# Minibinder design against 5-formyltetrahydrofolate cyclo-ligase

The target is 5-formyltetrahydrofolate cyclo-ligase from *Granulicatella balaenopterae*.

Target sequence: MMVTKQDIRKSYLEKVKQTSQQERRQQEKEICQQLCQLQVWKEAKTIALTLPMAHELSLDEVFEAAQMAGKCVVVPITRPNHKMVFVYYDAEGPFEMTDFGVREPVFEGSQVCPKTQIDLVVVPGVSYSRSGERVGFGGGYYDRFLADFTQTKLSLAYDFQLYEETIWPREKTDITLDMIITRKGVDVS

Starting binder: MRRPTREEAVELARRYLENPSDRGFLAVMYQVEEALGGPDEGLDRIEAEPGDDPDELMRRLIEYLRS

Computed backbone of the complex, before any changes:
Amino acid sequence: MMVTKQDIRKSYLEKVKQTSQQERRQQEKEICQQLCQLQVWKEAKTIALTLPMAHELSLDEVFEAAQMAGKCVVVPITRPNHKMVFVYYDAEGPFEMTDFGVREPVFEGSQVCPKTQIDLVVVPGVSYSRSGERVGFGGGYYDRFLADFTQTKLSLAYDFQLYEETIWPREKTDITLDMIITRKGVDVS
Amino acid sequence: MRRPTREEAVELARRYLENPSDRGFLAVMYQVEEALGGPDEGLDRIEAEPGDDPDELMRRLIEYLRS
């Protein structure tokens, strides 16, 4: 029987649990160093990031690097009808916690950033292949959002999230990433 | 910390349908697997077909949990 995307998601959750916090923090620091050396990072003025859940790769180093470089950061808010908008990030909040443990800015009073003004999107996921394919969380929100996005879309991944080949089924609506970054370097598709 | 009950997992799935989100799908699937005590072959068969709506998958999940 062929490996399913759900098999991949289960494997991801198991591997995260097997990885110490110290090892995760070390990889995240090294990944951020790789990201900051890229020309696409240096040239980007507006960066789309996420507010990760506890099991996800932390973006704390990336948020700090963006702040130090004077970059504008935008973060997602989920909207009705499977839509997602990005709003300008304010570290002071206010934030709310979704039923699923995801922190989001309060939508009322937030300033929406048009998609055309975002230079670089850091795309979350559970697993990636060297050819730029991604297994997401299952809701398809980034695949829909990025369908007409023409700027850089990249993912940051722990070593265990990167597969040599795409072993899961691929759908025509799945987006392909421009780059995938691990502690070992950058894979360009 | 404590393993969720099946009813708690169904409730989270219903809340997903009320307010779907990018990360909500995986969060529900994780809680469901925990409530079932680990991997479950029936749950594995509720995987997306090409082009499936995530909300439809969630409805099928609820039906499975209550069967």

All structures and binding effects here come from computation, not experiment.

## Round 1: Pro50→Tyr

With Pro50→Tyr installed, the binder is predicted to be equivalent to the starting design, which remains the baseline. Neither residue at this helix 3 position touches the target consistently, so the aromatic ring has no evident partner. Nearby, binder Pro54 loses contact with target Gly139.

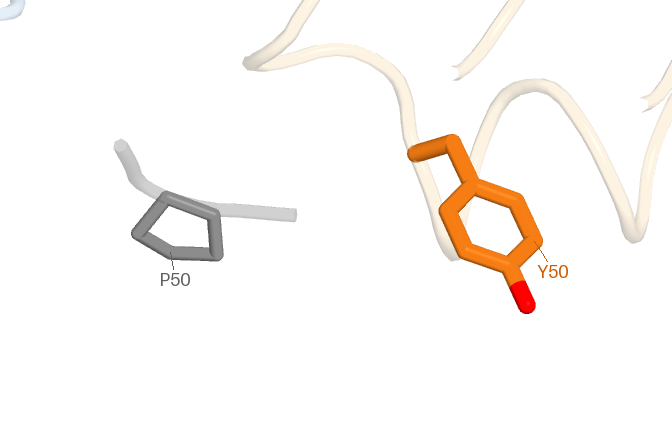
Pro50→Tyr, with no target residue near enough to draw; close-ups show old side chains in gray, new ones in orange and target residues in blue. Here and below, any dashes link polar atoms that lie close in one sampled model; the description keeps to bonds found in a majority of the models.

## Round 2: Glu47→Met

On the modelled evidence, Glu47→Met is a non-event for binding and is not kept. Both side chains reach from helix 3 to target Gln6, suggesting that this contact needs no charge. Binder Ser21 loses its backbone hydrogen bond to target Tyr141.

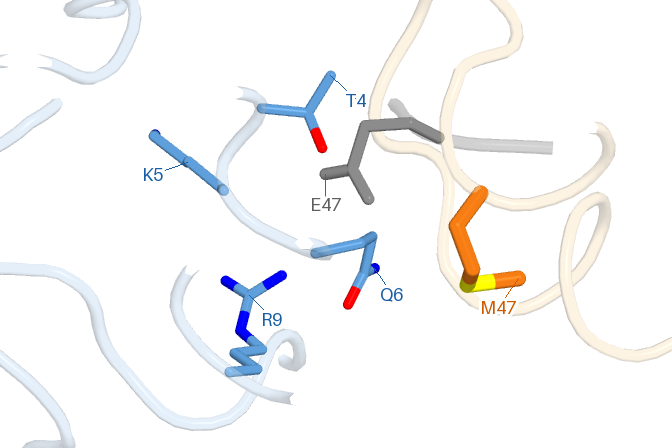
Glu47→Met beside target Thr4, Lys5, Gln6 and Arg9.

## Round 3: Ser21→Ile + Ala27→Tyr + Pro50→Asn

The predicted affinity conferred by Ser21→Ile + Ala27→Tyr + Pro50→Asn trails that of the baseline, and no reliable complex emerges. In the baseline, loop residue Ser21 sits against target Thr78 and Tyr141, and Ala27 in helix 2 meets target Phe100. Larger side chains may crowd either site, though the effects of the three changes cannot be separated.

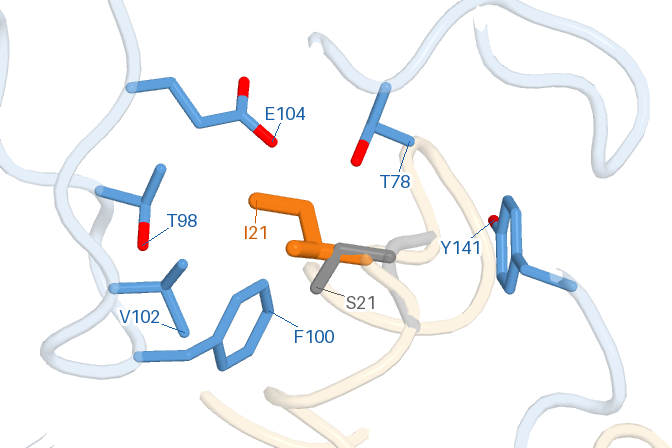
Ser21→Ile among target residues including Thr78, Phe100 and Tyr141.

## Round 4: Asp22→Ser + Glu47→Asp

Under Asp22→Ser + Glu47→Asp, the interface is expected to weaken, and the binder's placement becomes uncertain. Asp22, at the start of helix 2, lies against target Tyr141 and Tyr142, while Glu47 meets target Gln6. Both replacements are shorter, so either might fall short of its partners.

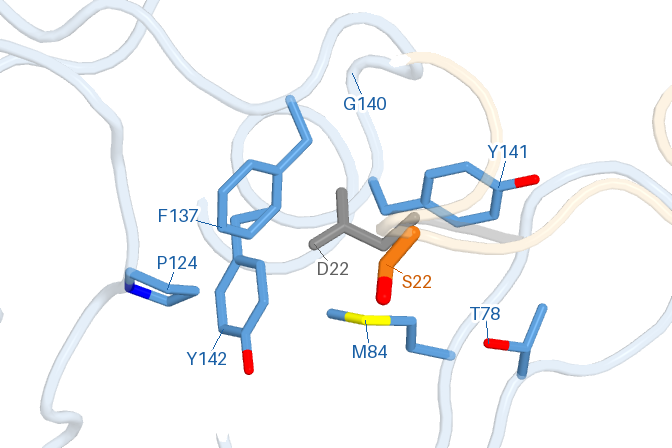
Asp22→Ser near target Thr78, Met84, Tyr141 and Tyr142.

## Round 5: Tyr30→Phe

If Tyr30→Phe is made, predicted binding is comparable, so the baseline stands. Either ring rests on target Leu13 from helix 2, which suggests that the hydroxyl is dispensable. A backbone hydrogen bond between binder Leu26 and target Phe137 disappears without evident cost.

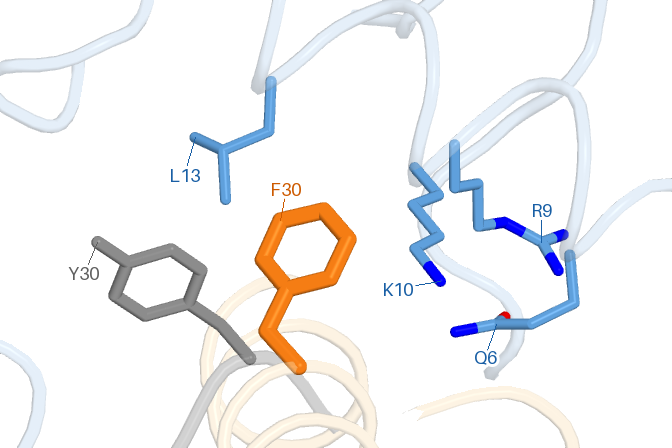
Tyr30→Phe with target Gln6, Arg9, Lys10 and Leu13.

## Round 6: Gly24→Tyr + Glu47→Gln

Gly24→Tyr + Glu47→Gln weakens predicted binding and leaves no dependable model of the complex. Gly24 in helix 2 only grazes target Phe100, and there may be no room for a ring in its place. Since uncharged methionine is tolerated at binder position 47, the tyrosine is the likelier cause, but it is not tested alone.

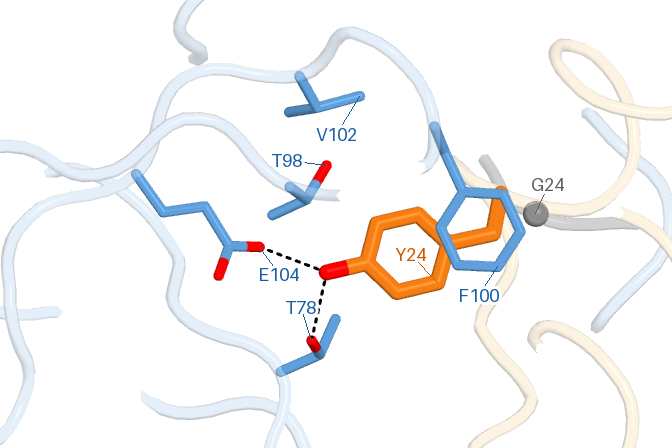
Gly24→Tyr near target Thr78, Phe100, Val102 and Glu104.

## Round 7: Phe25→Lys

With Phe25→Lys installed, the design is expected to be an inferior binder, with no trustworthy bound position. Phe25 in helix 2 lies against target Phe137 and Gly138. An aromatic neighbour and exposed glycine backbone suit a flat, nonpolar ring, and a flexible, charged lysine probably covers that surface poorly.

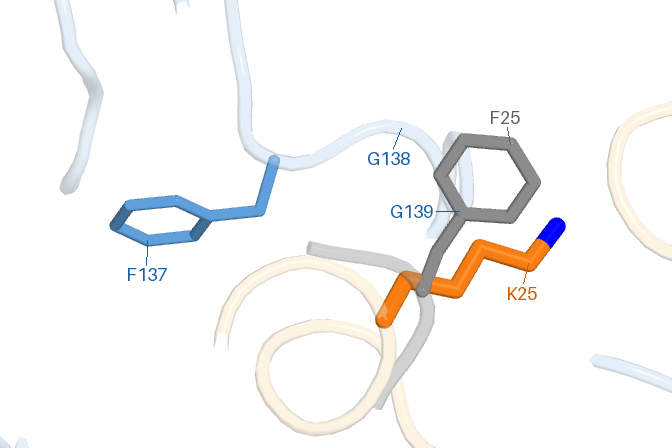
Phe25→Lys by target Phe137, Gly138 and Gly139.

## Round 8: Asp22→Asn

Judging by the prediction, Asp22→Asn makes no real difference to binding and is set aside. The similarly sized amide keeps the contacts with target Tyr141 and Tyr142, so negative charge seems unnecessary here. Changes elsewhere may offset each other: binder Tyr30 gains a hydrogen bond to target Lys17, for example, while binder Arg15 loses its salt bridge to target Asp99.

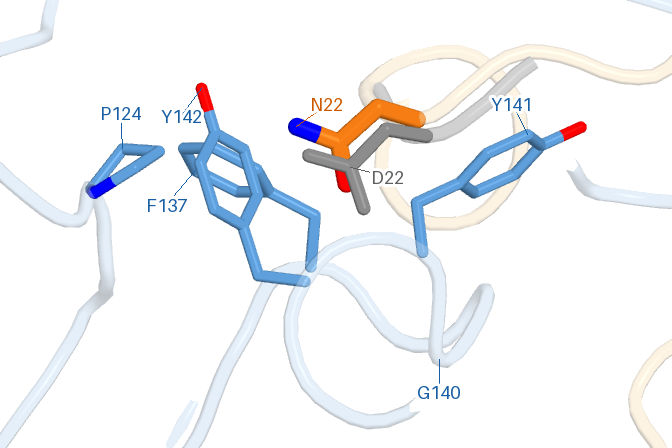
Asp22→Asn with target Pro124, Phe137, Tyr141 and Tyr142.

## Round 9: Val28→Ala + Gln31→Lys

The computed affinity with Val28→Ala + Gln31→Lys falls below the baseline's, and the binding geometry is unresolved. Both positions are in helix 2, where Val28 touches target Phe100 and Gln31 has no lasting target partner. Trimming the valine may remove nonpolar contact that this baseline relies on, although the lysine could also contribute.

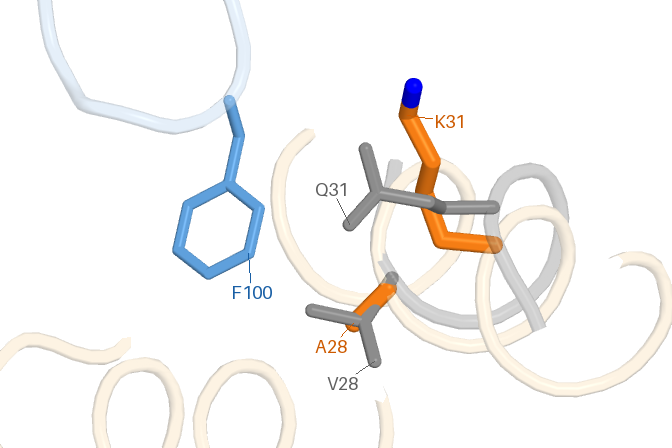
Val28→Ala + Gln31→Lys with target Phe100.

## Round 10: Ser21→Trp + Glu49→Asn

Under Ser21→Trp + Glu49→Asn, the modelled interface becomes weaker, and the binder cannot be placed with confidence. Glu49 in helix 3 makes no regular target contact, whereas Ser21 tucks in by target Thr78 and Tyr141. Together with round 3, this hints that the binder loop has little room for bulk, though neither round isolates position 21.

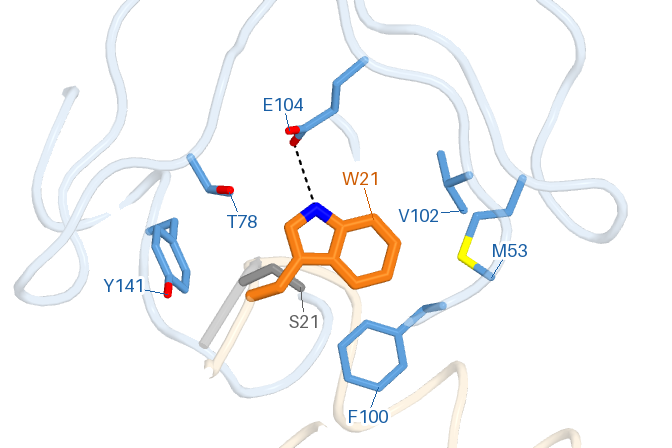
Ser21→Trp among target residues including Thr78, Phe100 and Tyr141.

## Round 11: Tyr30→Arg

If Tyr30→Arg is made, binding is predicted to be better, and this design becomes the baseline. Arginine keeps the contact with target Leu13, presumably through the hydrocarbon part of its side chain, so a ring appears unnecessary. The only other change is that binder Ser21 loses contact with target Thr78, so the contacts do not explain the gain.

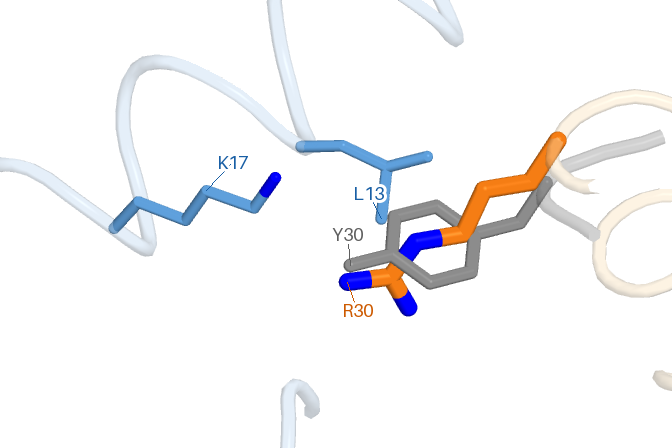
Tyr30→Arg beside target Leu13 and Lys17.

## Round 12: Asp22→Glu + Glu33→Ile

Asp22→Glu + Glu33→Ile greatly strengthens predicted binding, and both substitutions enter the baseline. Glu22 retains target Tyr141 and Tyr142, reaches target Met84 and makes a backbone hydrogen bond with target Thr78. Further along helix 2, Ile33 gives up the glutamate's salt bridge to target Lys10 but nestles among target Arg9, Lys10, Leu13 and Phe137. The long stems of arginine and lysine can help form a nonpolar pocket, which plausibly suits isoleucine.

The binder also shifts. Its Tyr16 now hydrogen-bonds to target Tyr141 as its Pro20 stops doing so, and its Phe25 extends onto target Gly139 and Tyr141. Binder Arg23 loses a hydrogen bond to target Thr50. Neither substitution can be credited alone.

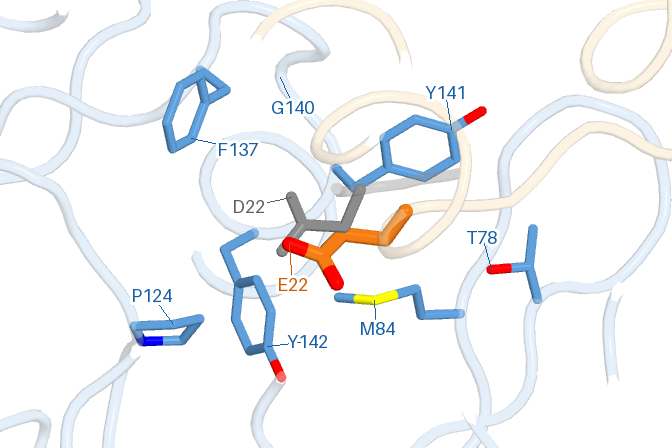
Asp22→Glu with target Thr78, Met84, Tyr141 and Tyr142.

## Round 13: Val28→Ala + Gln31→Lys + Pro50→Ala

With Val28→Ala + Gln31→Lys + Pro50→Ala installed, the design is predicted to be a superior binder, and all three are carried forward. None of the new residues holds a target contact, and binder Glu34 loses a salt bridge to target Lys17, so the interface offers no direct explanation.

The first two substitutions fared worse in round 9, but in the shifted complex Val28 only brushes target Phe100 and may be expendable. Alanine may also suit helix 3 better than proline, although tyrosine there brought no gain on the starting design.

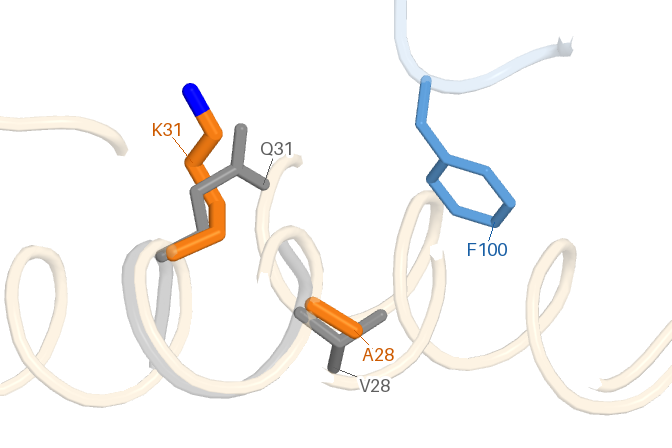
Val28→Ala + Gln31→Lys shown with target Phe100.

## Round 14: Met29→Gln + Asp44→Ala

As modelled, Met29→Gln + Asp44→Ala is a loss for binding, and the baseline stays. In helix 2, Gln29 keeps methionine's contact with target Phe137 and adds a hydrogen bond to its backbone. In helix 3, Ala44 still touches target Thr4 but cannot form the aspartate's hydrogen bond. The cost may come from that lost bond, from placing a polar amide against a nonpolar ring, or from both.

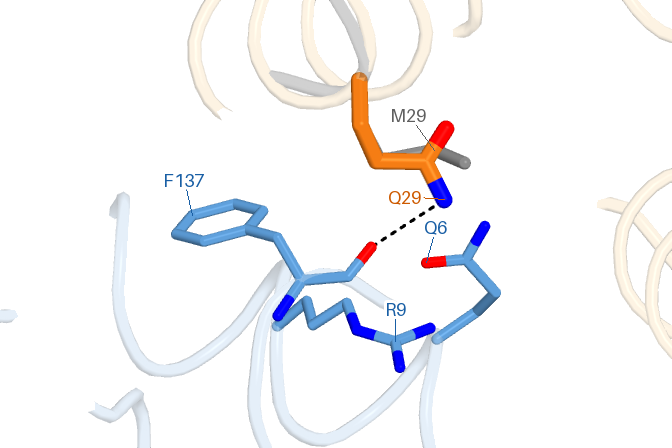
Met29→Gln with target Gln6, Arg9 and Phe137.

## Round 15: Arg23→Leu + Leu26→Ile + Pro54→Lys

The predicted affinity conferred by Arg23→Leu + Leu26→Ile + Pro54→Lys lags far behind the baseline's, and no credible complex forms. Arg23 in helix 2 touches target Met53 and makes a salt bridge with target Glu56, which leucine cannot do. Leu26 fits against target Met53, His55 and Phe137, while Pro54 in helix 4 meets target His82, Gly139 and Tyr141. A differently branched isoleucine or a long lysine could upset those fits, so the cause remains open.

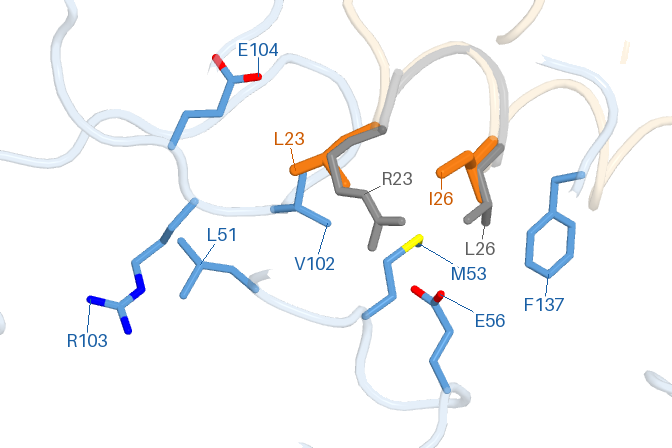
Arg23→Leu + Leu26→Ile near target Met53, Glu56 and Phe137.

## Round 16: Arg23→His + Ile33→Val + Glu34→Ile

Under Arg23→His + Ile33→Val + Glu34→Ile, the interface is expected to become much weaker, and the substitutions are dropped. His23 hydrogen-bonds to target Glu104 and the backbone of target Leu51, but the salt bridge to target Glu56 is gone. The smaller Val33 no longer reaches target Phe137, while Ile34 leans on target Leu13, which the glutamate hardly touched.

Binder Arg15, Tyr16 and Asp44 also lose interactions with target Asp99, Phe100 and Thr4, respectively. The new contacts apparently fail to make up for these losses.

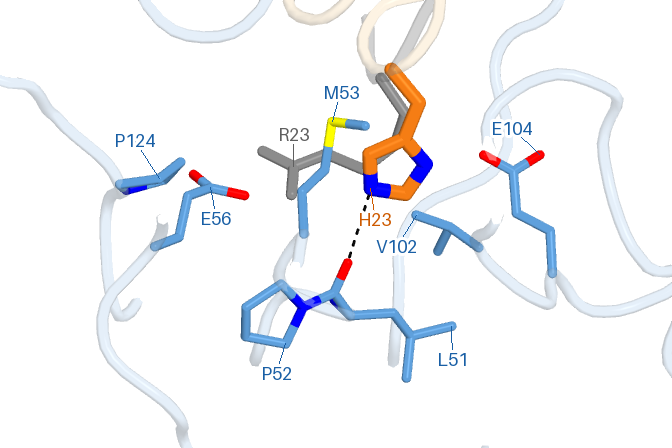
Arg23→His among target Leu51, Met53, Glu56, Val102 and Glu104.

## What the target wants from a binder

The best design comes from round 13 and combines Asp22→Glu + Val28→Ala + Tyr30→Arg + Gln31→Lys + Glu33→Ile + Pro50→Ala. It is predicted to bind far better than the starting design, with a confidently modelled interface.

Final binder: MRRPTREEAVELARRYLENPSERGFLAAMRKVIEALGGPDEGLDRIEAEAGDDPDELMRRLIEYLRS

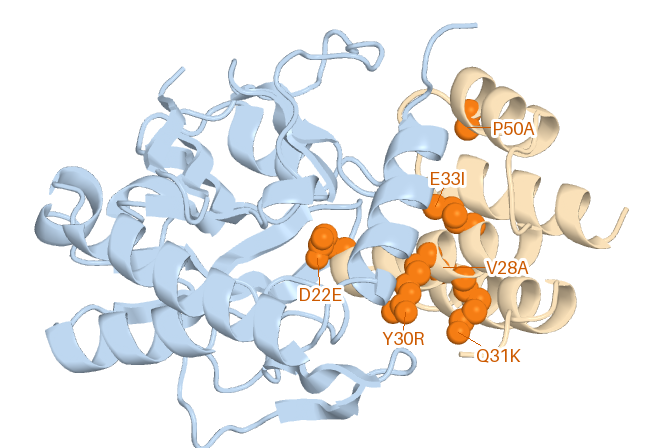
The whole final complex, with the target in pale blue, the binder in pale orange and side chains that differ from the start as orange spheres.

The predictions favor a helix 2 that surrounds target Phe137 with nonpolar side chains: binder Phe25, Leu26, Met29 and Ile33. On the same helix, they favor glutamate at 22 against target Met84, Tyr141 and Tyr142, arginine at 23 paired with target Glu56, and arginine at 30 over target Leu13. The evidence for Glu22 and Ile33 is joint.

Around this core, binder Leu12, Arg15 and Tyr16 cover target Phe100, and binder Pro54 and Asp55 meet target His82. Polar links join binder Asp44 to target Thr4, binder Glu47 to target Gln6 and Arg9, and binder Asp52 to target Arg144, though their individual worth is unestablished.

The predictions argue most directly against lysine at binder position 25. From combined substitutions, they also caution against bulk at 21, 24 and 27, replacing Arg23, shortening residue 22 or 33, and pairing a polar residue at 29 with loss of Asp44.